# Substitutions in a nanobody against a Bradyrhizobium response regulator

The nanobody covered a patch where helices met polar, partly acidic loops on a response regulator transcription factor from an unclassified Bradyrhizobium. All structures and binding effects below came from a prediction model, and none was measured in the laboratory.

Target, possibly a single domain: MQACDHIIIVDDDPSILKAVARLLRREGYKPVPFSSVTAFKANAELERAACVILDINLQDGSGIELRQYLNASRADVPVIFITGNEEPAVRQAALNAGCVALVSKPFSASELLVPIKKAVGA

Starting nanobody: EVQLVESGGGLVQPGGSLRLSCAASDYLSSFNILGWYRQAPGKGREFVAAIIGRDHLEYADSVKGRFTISRDNSKNTVYLQMNSLRAEDTAVYYCAAIRITGPIQYYWGQGTQVTVSS

Structure prediction before any mutation:
Amino acid sequence: MQACDHIIIVDDDPSILKAVARLLRREGYKPVPFSSVTAFKANAELERAACVILDINLQDGSGIELRQYLNASRADVPVIFITGNEEPAVRQAALNAGCVALVSKPFSASELLVPIKKAVGA
Amino acid sequence: EVQLVESGGGLVQPGGSLRLSCAASDYLSSFNILGWYRQAPGKGREFVAAIIGRDHLEYADSVKGRFTISRDNSKNTVYLQMNSLRAEDTAVYYCAAIRITGPIQYYWGQGTQVTVSS
């Protein structure tokens, strides 16, 4: 059986992708970054995803849209949203779509790592 | 172009009631979130109430138990029933509609004035 060993990150900010990937590698995880909704839908190996980290606001879509997309094949996968200053109704829509955590930017390493460890059962 | 037009504002005494309406130029089902916001003079816009998806309702703590958001899809209209009004509720009330299919898009009405004064 192939292990679920990828942590997918979708964010259109390259500095966020780079920082999160570095953090995850340091903690022994296997980060798989995507910079767009299109790249994620085209290339993600969802079978290997242990957790998916989604930015809510993306240039070509939303993290909430991607959470709904995951329902088709990996409804079970833990999702963590990362977010800027969203209207309260948008933040609530993210929570309603289902997530382990909603993490505000800017965030510390522990603000992201704690929910990741919870999500992957460490 | 999406247009939202609010109506039903006015002057009311403390403890009174008003019902706001928001007519949309597109089907309400084409939006993921329908809501009401308000802005008092000299303050930022604040959240009041929303319908999220089909039937999930959210309210700001300051209006819970007093305000009710609803919609009538056949009339493309969103409502805000405001009861037990207080001076602090005085504001311009804005209807909002949000699409989250694709990039997040916000649509706003022009606002309707609600004044609560004795």
């Amino acid at each position: 059986m192939q292990a679920c060993d990828h942590i997918i990150i979708v964010d259109d900010d390259p500095s966020i992708l780079k920082a999160v990937a570095r953090l995850l590698r340091r903690e022994g995880y296997k980060p798989v970054p995507f910079s767009s909704v299109t790249a994620f839908k085209a290339n993600a190996e969802l079978e290997r995803a242990a957790c998916v980290i989604l930015d809510i606001n993306l240039q070509d879509g939303s993290g909430i849209e991607l959470r709904q997309y995951l329902n088709a094949s990996r409804a079970d996968v833990p999702v963590i949203f990362i977010t800027g200053n969203e209207e309260p109704a948008v933040r609530q829509a993210a929570l309603n779509a289902g997530c382990v955590a909603l993490v505000s930017k800017p965030f510390s390493a522990s603000e992201l790592l704690v929910p990741i460890k919870k999500a992957v059962g460490a | 172009e999406v247009q939202l037009v609010e109506s039903g504002g006015g002057l009311v005494q403390p403890g009174g009631s008003l019902r706001l309406s928001c007519a949309a130029s597109d089907y309400l089902s084409s939006f993921n979130i329908l809501g009401w916001y308000r802005q008092a003079p000299g303050k930022g816009r604040e959240f009041v109430a929303a319908i999220i998806g089909r039937d999930h309702l959210e309210y700001a703590d300051s209006v819970k138990g007093r305000f009710t958001i609803s919609r009538d899809n056949s009339k493309n209209t969103v409502y805000l029933q405001m009861n037990s009004l207080r001076a602090e509720d005085t504001a311009v009330y804005y209807c909002a509609a949000i699409r989250i299919t694709g990039p997040i898009q916000y649509y706003w009405g022009q606002g309707t004035q609600v004044t609560v004064s004795s």

Numbering is sequential along each chain and follows no antibody scheme. Each design was built from and compared with the template, the best sequence up to that point, beginning with the starting nanobody. Substituted residues always belong to the binder.

## p.Ile52Asn + p.Thr101Val + p.Pro103Thr + p.Ile104Leu

Ile52 in CDR2 lay against target Gln92 and Ala93. In CDR3, Thr101 grazed target Glu65, Pro103 covered Asp60 and Gly61, and Ile104 met Ser62. Predicted affinity fell sharply, and no reliable pose emerged. Losing proline's rigidity may have loosened CDR3.

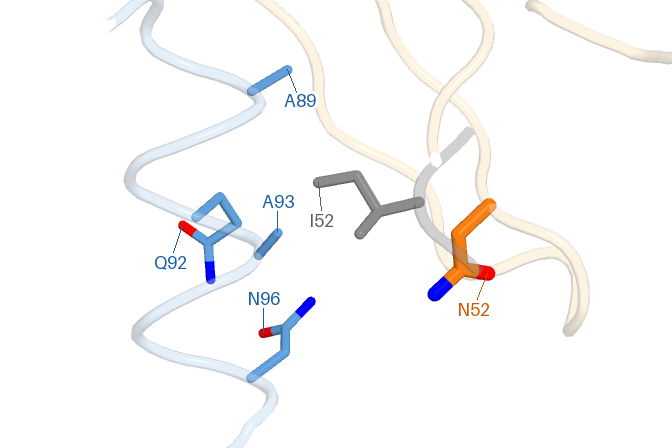
p.Ile52Asn near target Gln92 and Ala93, overlaid on the template pose, with the old side chain gray, the new one orange and target residues blue. Throughout, dashed lines are the polar contacts of just the one model drawn; the discussion ignores those that don't recur across predictions.

## p.Ala50Asp + p.Ile52Val + p.Ile98Thr

CDR2 Ala50 brushed target Ala89, Ile52 met Gln92 and Ala93, and CDR3 Ile98 rested on Val90. The design was predicted to bind far more weakly. Its placement was uncertain, but charged and polar groups probably suited this nonpolar helix face poorly.

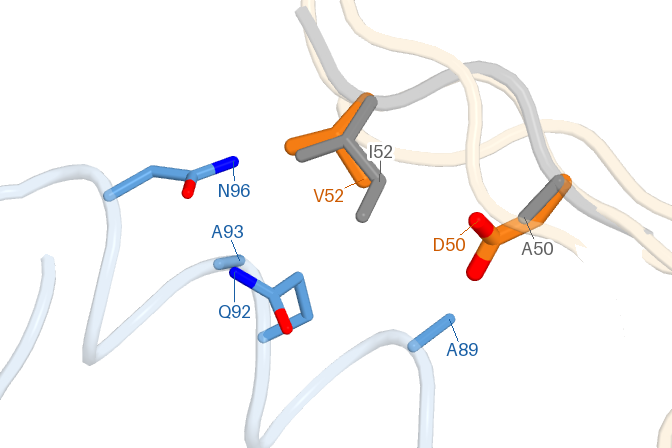
p.Ile52Val and p.Ala50Asp near target Ala89, Gln92 and Ala93, overlaid on the template pose.

## p.Glu58Arg + p.Ile98Gly + p.Gly102Leu + p.Pro103Lys

CDR2 Glu58 touched target Gln92, and Ile98 touched Val90. The Gly102 backbone hydrogen-bonded to target Glu65, while Pro103 covered Asp60 and Gly61. Predicted affinity was much lower, with no dependable pose. Glycine and proline favor unusual backbone shapes, which their replacements may not have sustained.

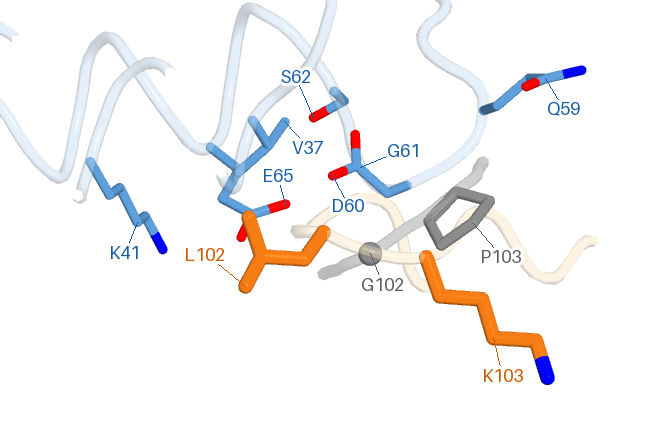
p.Gly102Leu and p.Pro103Lys near target Asp60 and Glu65, overlaid on the template pose.

## p.Gly102Glu + p.Pro103Ile + p.Ile104Ala + p.Tyr106Phe

Positions 102–104 followed target Glu65, Asp60, Gly61 and Ser62, and CDR3 Tyr106 contacted Glu87 and Val90. These substitutions were expected to reduce affinity greatly. The complex was unresolved, though a new glutamate beside acidic target residues could have added repulsion to a disturbed loop.

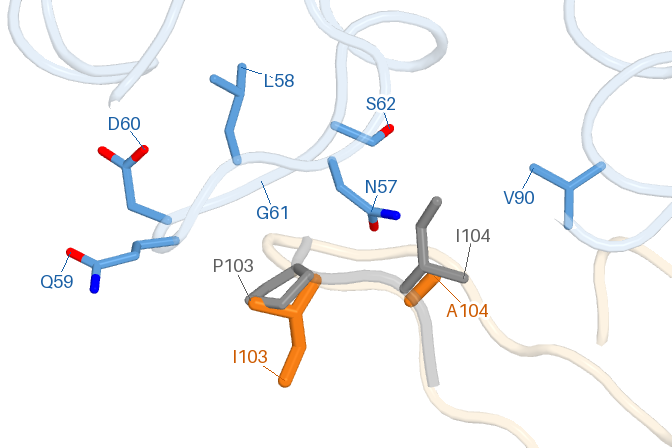
p.Ile104Ala and p.Pro103Ile near target Asp60 and Ser62, overlaid on the template pose.

## p.Ile100Gln + p.Gly102Ile + p.Ile104Met

CDR3 Ile100 touched target Ile64 and made a backbone hydrogen bond to Ser62. Gly102 bonded to target Glu65, and Ile104 adjoined Ser62. Predicted affinity fell steeply, leaving no trustworthy pose. Polar glutamine was plausibly a poor partner for target Ile64.

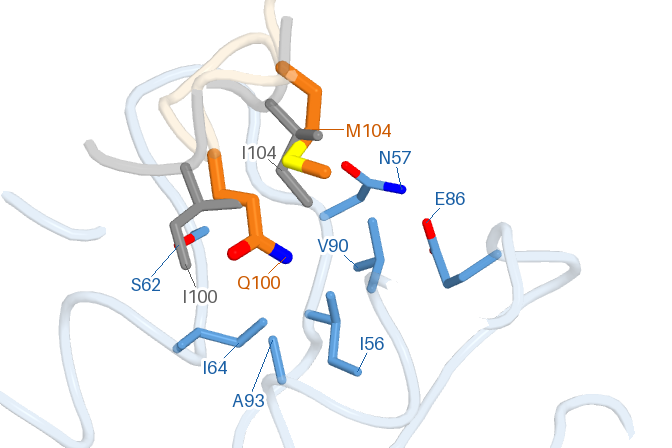
p.Ile100Gln and p.Ile104Met near target Ser62 and Ile64, overlaid on the template pose.

## p.Ile52Arg + p.Ile98Thr + p.Ile100Lys + p.Gly102Arg

The three isoleucines contacted target Gln92, Ala93, Val90, Ile64 and Ser62, and Gly102 bonded to Glu65. The design was predicted to bind much more weakly and could not be placed reliably. Any attraction to the target's acidic residues apparently failed to repay the loss of nonpolar side chains.

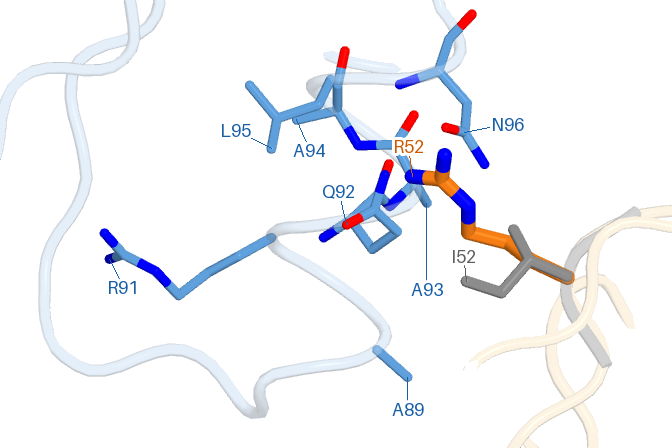
p.Ile52Arg near target Gln92, Ala93 and Asn96, overlaid on the template pose.

## p.Ile33Leu + p.Gly102Val + p.Pro103Asn + p.Ile104His

CDR1 Ile33 spanned target Ala89, Val90 and Ala93, while positions 102–104 met Glu65 and the Asp60–Ser62 loop. Predicted affinity was far lower. With the pose uncertain, a reshaped CDR3 tip was only a possible explanation.

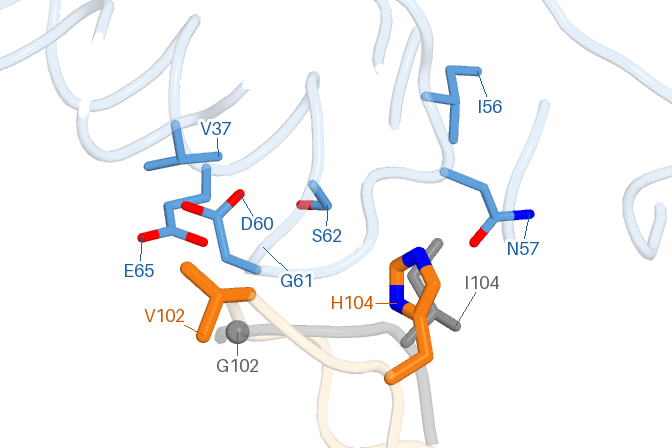
p.Ile104His and p.Gly102Val near target Ser62 and Glu65, overlaid on the template pose.

## p.Ile98Gly + p.Pro103Ile + p.Tyr106Phe

Ile98 and Tyr106 shared target Val90, Tyr106 also reached Glu87, and Pro103 covered Asp60 and Gly61. A large fall in predicted affinity followed, without a settled pose. Glycine probably left target Val90 less well covered.

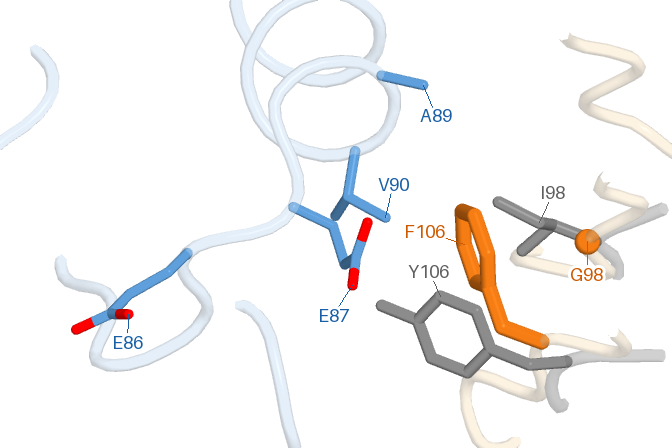
p.Tyr106Phe and p.Ile98Gly near target Glu87 and Val90.

## p.Ile52Val + p.His56Asn + p.Ile100Phe + p.Tyr106Trp

In CDR2, Ile52 met target Gln92 and Ala93, and His56 met Asn96. Ile100 contacted target Ser62 and Ile64, and Tyr106 contacted Glu87 and Val90. Predicted affinity was lower. The larger rings may have crowded the interface, but the pose was too uncertain to tell.

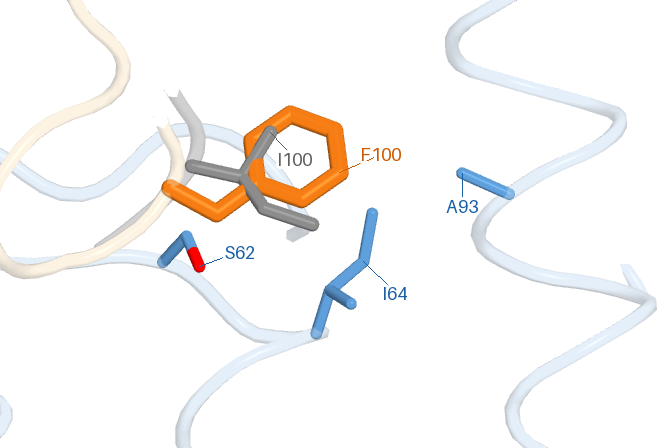
p.Ile100Phe near target Ser62, Ile64 and Ala93.

## p.Pro103Leu + p.Ile104Thr + p.Tyr106Phe

Pro103 and Ile104 lined the target's Asp60–Ser62 loop, and Tyr106 touched Glu87 and Val90. The set was expected to reduce affinity substantially, and it gave no credible pose. Keeping Gly102 was evidently insufficient when these neighbors changed.

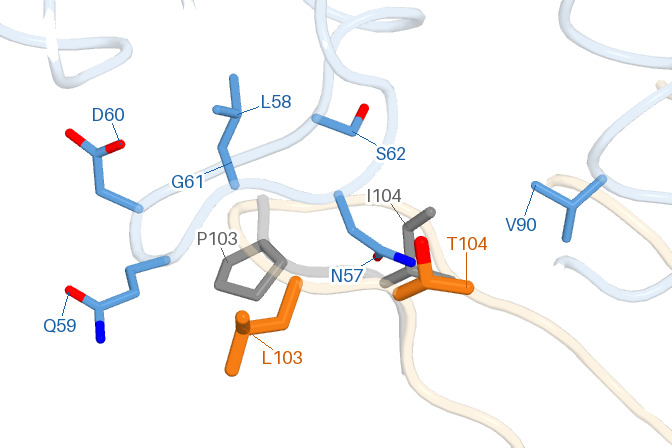
p.Ile104Thr and p.Pro103Leu near target Asp60 and Ser62, overlaid on the template pose.

## p.Ile33Val + p.Ile104Phe + p.Tyr106Asn

Ile33 lay across target Ala89, Val90 and Ala93, Ile104 met Ser62, and Tyr106 met Glu87 and Val90. Predicted affinity fell markedly, and the placement was unreliable. Phenylalanine may have been too bulky beside target Ser62.

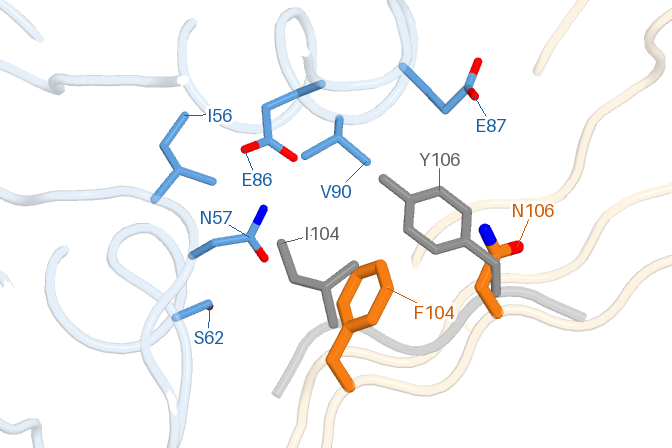
p.Ile104Phe and p.Tyr106Asn near target Ser62, Glu87 and Val90, overlaid on the template pose.

## p.Ile52Thr + p.Glu58Trp + p.Tyr106Val

Ile52 and Glu58 both touched target Gln92, Ile52 also met Ala93, and Tyr106 contacted Glu87 and Val90. Predicted affinity rose greatly, and this design became the template.

The pose shifted. Trp58 reached target Asn96, Thr52 had no stable partner, and Val106 only skimmed Glu87, Ala89 and Val90. Binder Tyr37 and Ile98 gained target Ala89, Phe47 moved from Pro88 to Gln92, and Ile33 lost Ala89 and Val90. Exchanging a charge for a broad ring at 58 may have helped, although no substitution was isolated.

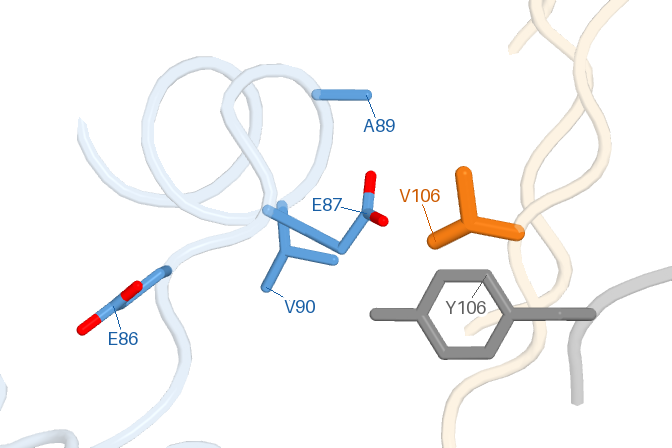
p.Tyr106Val near target Glu87, Ala89 and Val90.

## p.Trp58Leu + p.Ile100Leu + p.Thr101Asn + p.Val106Tyr

Trp58 rested on target Asn96, and Ile100 contacted Ser62 and Ile64. Thr101 grazed target Glu65, as Val106 did Glu87, Ala89 and Val90. The design was predicted to bind more tightly and was carried forward.

In another shift of pose, Leu58 met target Pro88, Leu100 kept its predecessor's contacts and added Val90, and Asn101 still only brushed Glu65. Tyr106 hydrogen-bonded to target Asn85 and covered Val90. Binder Tyr37 bonded to target Glu87 and Ile33 regained Ala89 and Val90, while the previous design's new Ala89 and Gln92 contacts disappeared. Hydrogen bonds bordering a nonpolar patch plausibly explained the gain.

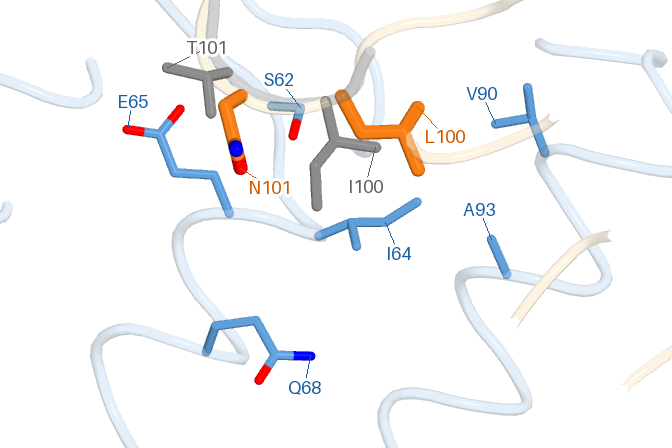
p.Ile100Leu and p.Thr101Asn near target Ser62, Ile64 and Glu65.

## p.Asn101Phe + p.Pro103Ile + p.Tyr106Phe

Asn101 skimmed target Glu65, Pro103 covered Asp60 and Gly61, and Tyr106 bonded to Asn85 and touched Val90. Predicted affinity was much lower.

Phe101 reached target Ile64, Glu65 and Gln68, but Ile103 kept only Asp60 and binder Ile98 lost Val90. Phe106 touched target Glu87 and Val90 but, lacking a hydroxyl, could not bond to Asn85. These losses seemingly outweighed the added contacts.

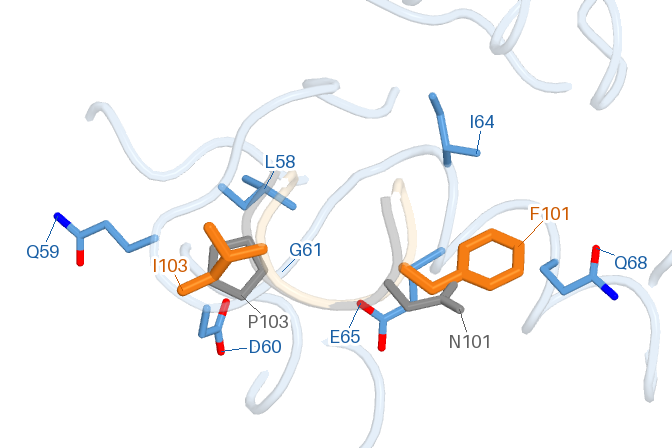
p.Pro103Ile and p.Asn101Phe near target Asp60, Ile64 and Glu65.

## p.Ser30Arg + p.Thr52Ile + p.His56Gly + p.Gln105Arg

CDR1 Ser30 and CDR3 Gln105 had no lasting target contacts. In this template, Thr52 touched target Ala89 and Gln92 and hydrogen-bonded to Asn96, while His56 met Gln92 and Asn96. The combination was expected to enhance affinity and became the next template.

Ile52 lay against target Gln92 and Ala93, whereas Gly56 and both arginines made no persistent contact. Nonpolar cover of Ala93 or longer-range attraction to acidic target residues may have contributed, but the contacts alone did not explain the gain.

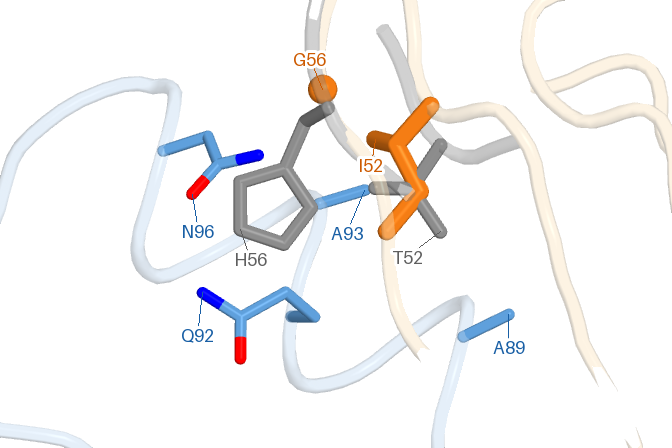
p.Thr52Ile and p.His56Gly near target Gln92, Ala93 and Asn96.

## p.Leu58Glu + p.Leu100Val + p.Asn101Val + p.Ile104Leu

Leu58 contacted target Pro88 and Gln92, Leu100 met Ser62 and Ile64, Asn101 brushed Glu65, and Ile104 adjoined Ser62. Predicted affinity fell heavily, with no convincing pose. Glutamate likely suited target Pro88 less well than leucine did.

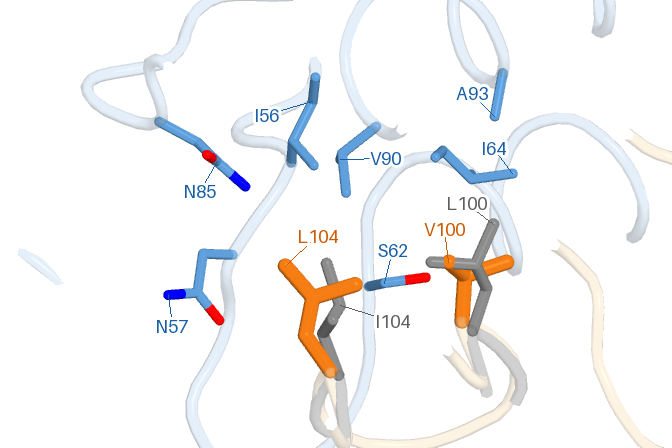
p.Leu100Val and p.Ile104Leu near target Ser62 and Ile64.

## p.Arg54Gly + p.Leu58Glu + p.Ile104Leu

CDR2 Arg54 had no regular target partner. Leu58 covered target Pro88 and Gln92, and Ile104 touched Ser62. The design was predicted to bind far more weakly, and its position was uncertain. The two substitutions shared with the preceding design were the likeliest causes, but could not be separated.

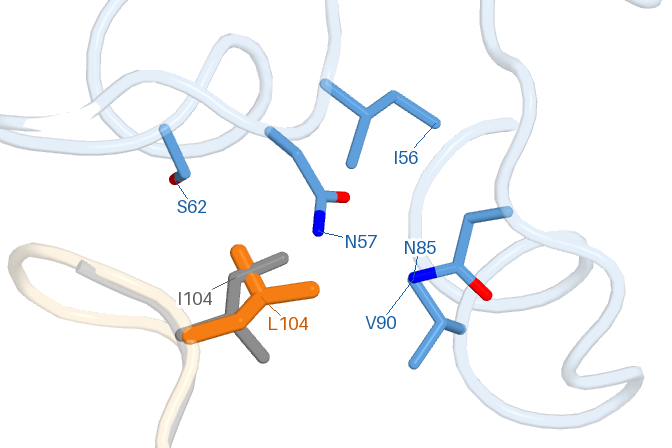
p.Ile104Leu near target Asn57 and Ser62.

## p.Ile33Val + p.Ile98Leu + p.Leu100Phe

Ile33 touched target Ala89 and Val90, Ile98 touched Val90, and Leu100 met Ser62 and Ile64. Predicted affinity was lower.

Val33 kept only target Ala89, and Leu98 scarcely reached Val90. Phe100 retained the earlier contacts and added target Ala93, but binder Tyr106 lost its bond to Asn85. That loss and a looser fit around Val90 probably accounted for the decline.

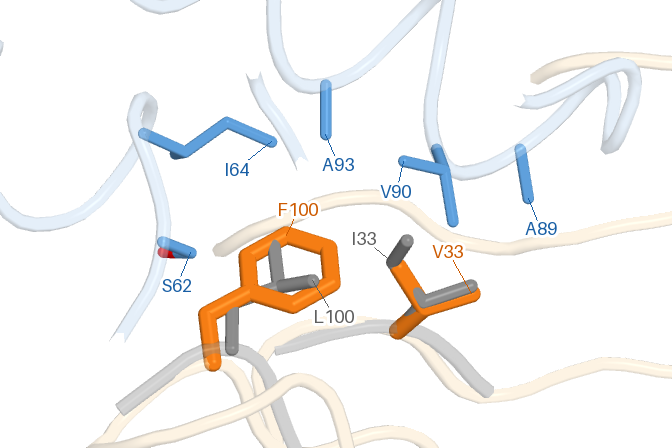
p.Leu100Phe and p.Ile33Val near target Ile64, Ala89 and Val90.

## p.Leu58Ile + p.Gly102Leu + p.Ile104Thr

Leu58 lay against target Pro88 and Gln92, Gly102 bonded to Glu65, and Ile104 met Ser62. These substitutions were expected to reduce affinity greatly. No secure pose was found, and the altered CDR3 tip was again a plausible cause.

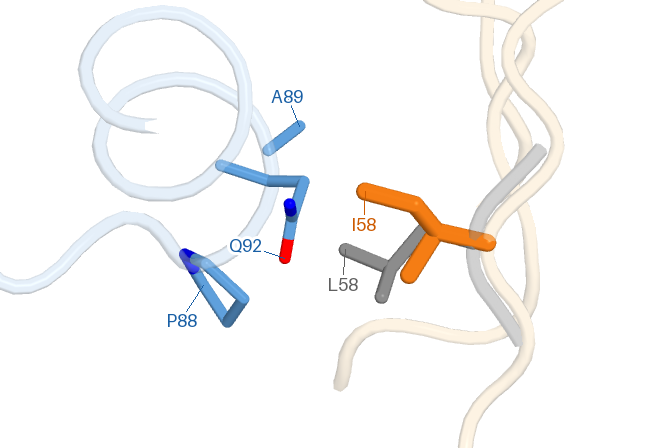
p.Leu58Ile near target Pro88 and Gln92, overlaid on the template pose.

## The final design and the target's preferences

The best design carried p.Ser30Arg + p.His56Gly + p.Glu58Leu + p.Ile100Leu + p.Thr101Asn + p.Gln105Arg. Its predicted affinity was far higher than the starting nanobody's, and its interface was modelled with confidence.

Final nanobody: EVQLVESGGGLVQPGGSLRLSCAASDYLSRFNILGWYRQAPGKGREFVAAIIGRDGLLYADSVKGRFTISRDNSKNTVYLQMNSLRAEDTAVYYCAAIRLNGPIRYYWGQGTQVTVSS

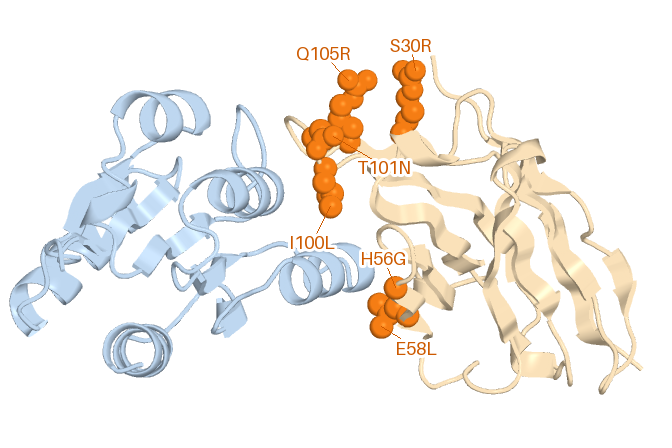
The final complex, with the target pale blue, the binder pale orange and side chains differing from the start as orange spheres.

The predictions favored aliphatic side chains against the target's helices: binder Ile33 and Ile98 at Val90, Ile52 at Gln92 and Ala93, Leu58 at Pro88, and Leu100 at Ile64. Framework Phe47 also covered target Pro88. At the polar border, they favored tyrosines at binder 37 and 106, hydrogen-bonded to target Glu87 and Asn85, although one improved design had valine at 106. Backbone bonds from binder 100 and 102 held target Ser62 and Glu65.

Every design that altered binder Gly102, Pro103 or Ile104 had much lower predicted affinity, though always alongside other substitutions. The predictions therefore favored keeping that tip intact and avoiding charged residues at 52, 58 and 100, phenylalanine at 100 or 106, and smaller side chains at 33 and 98.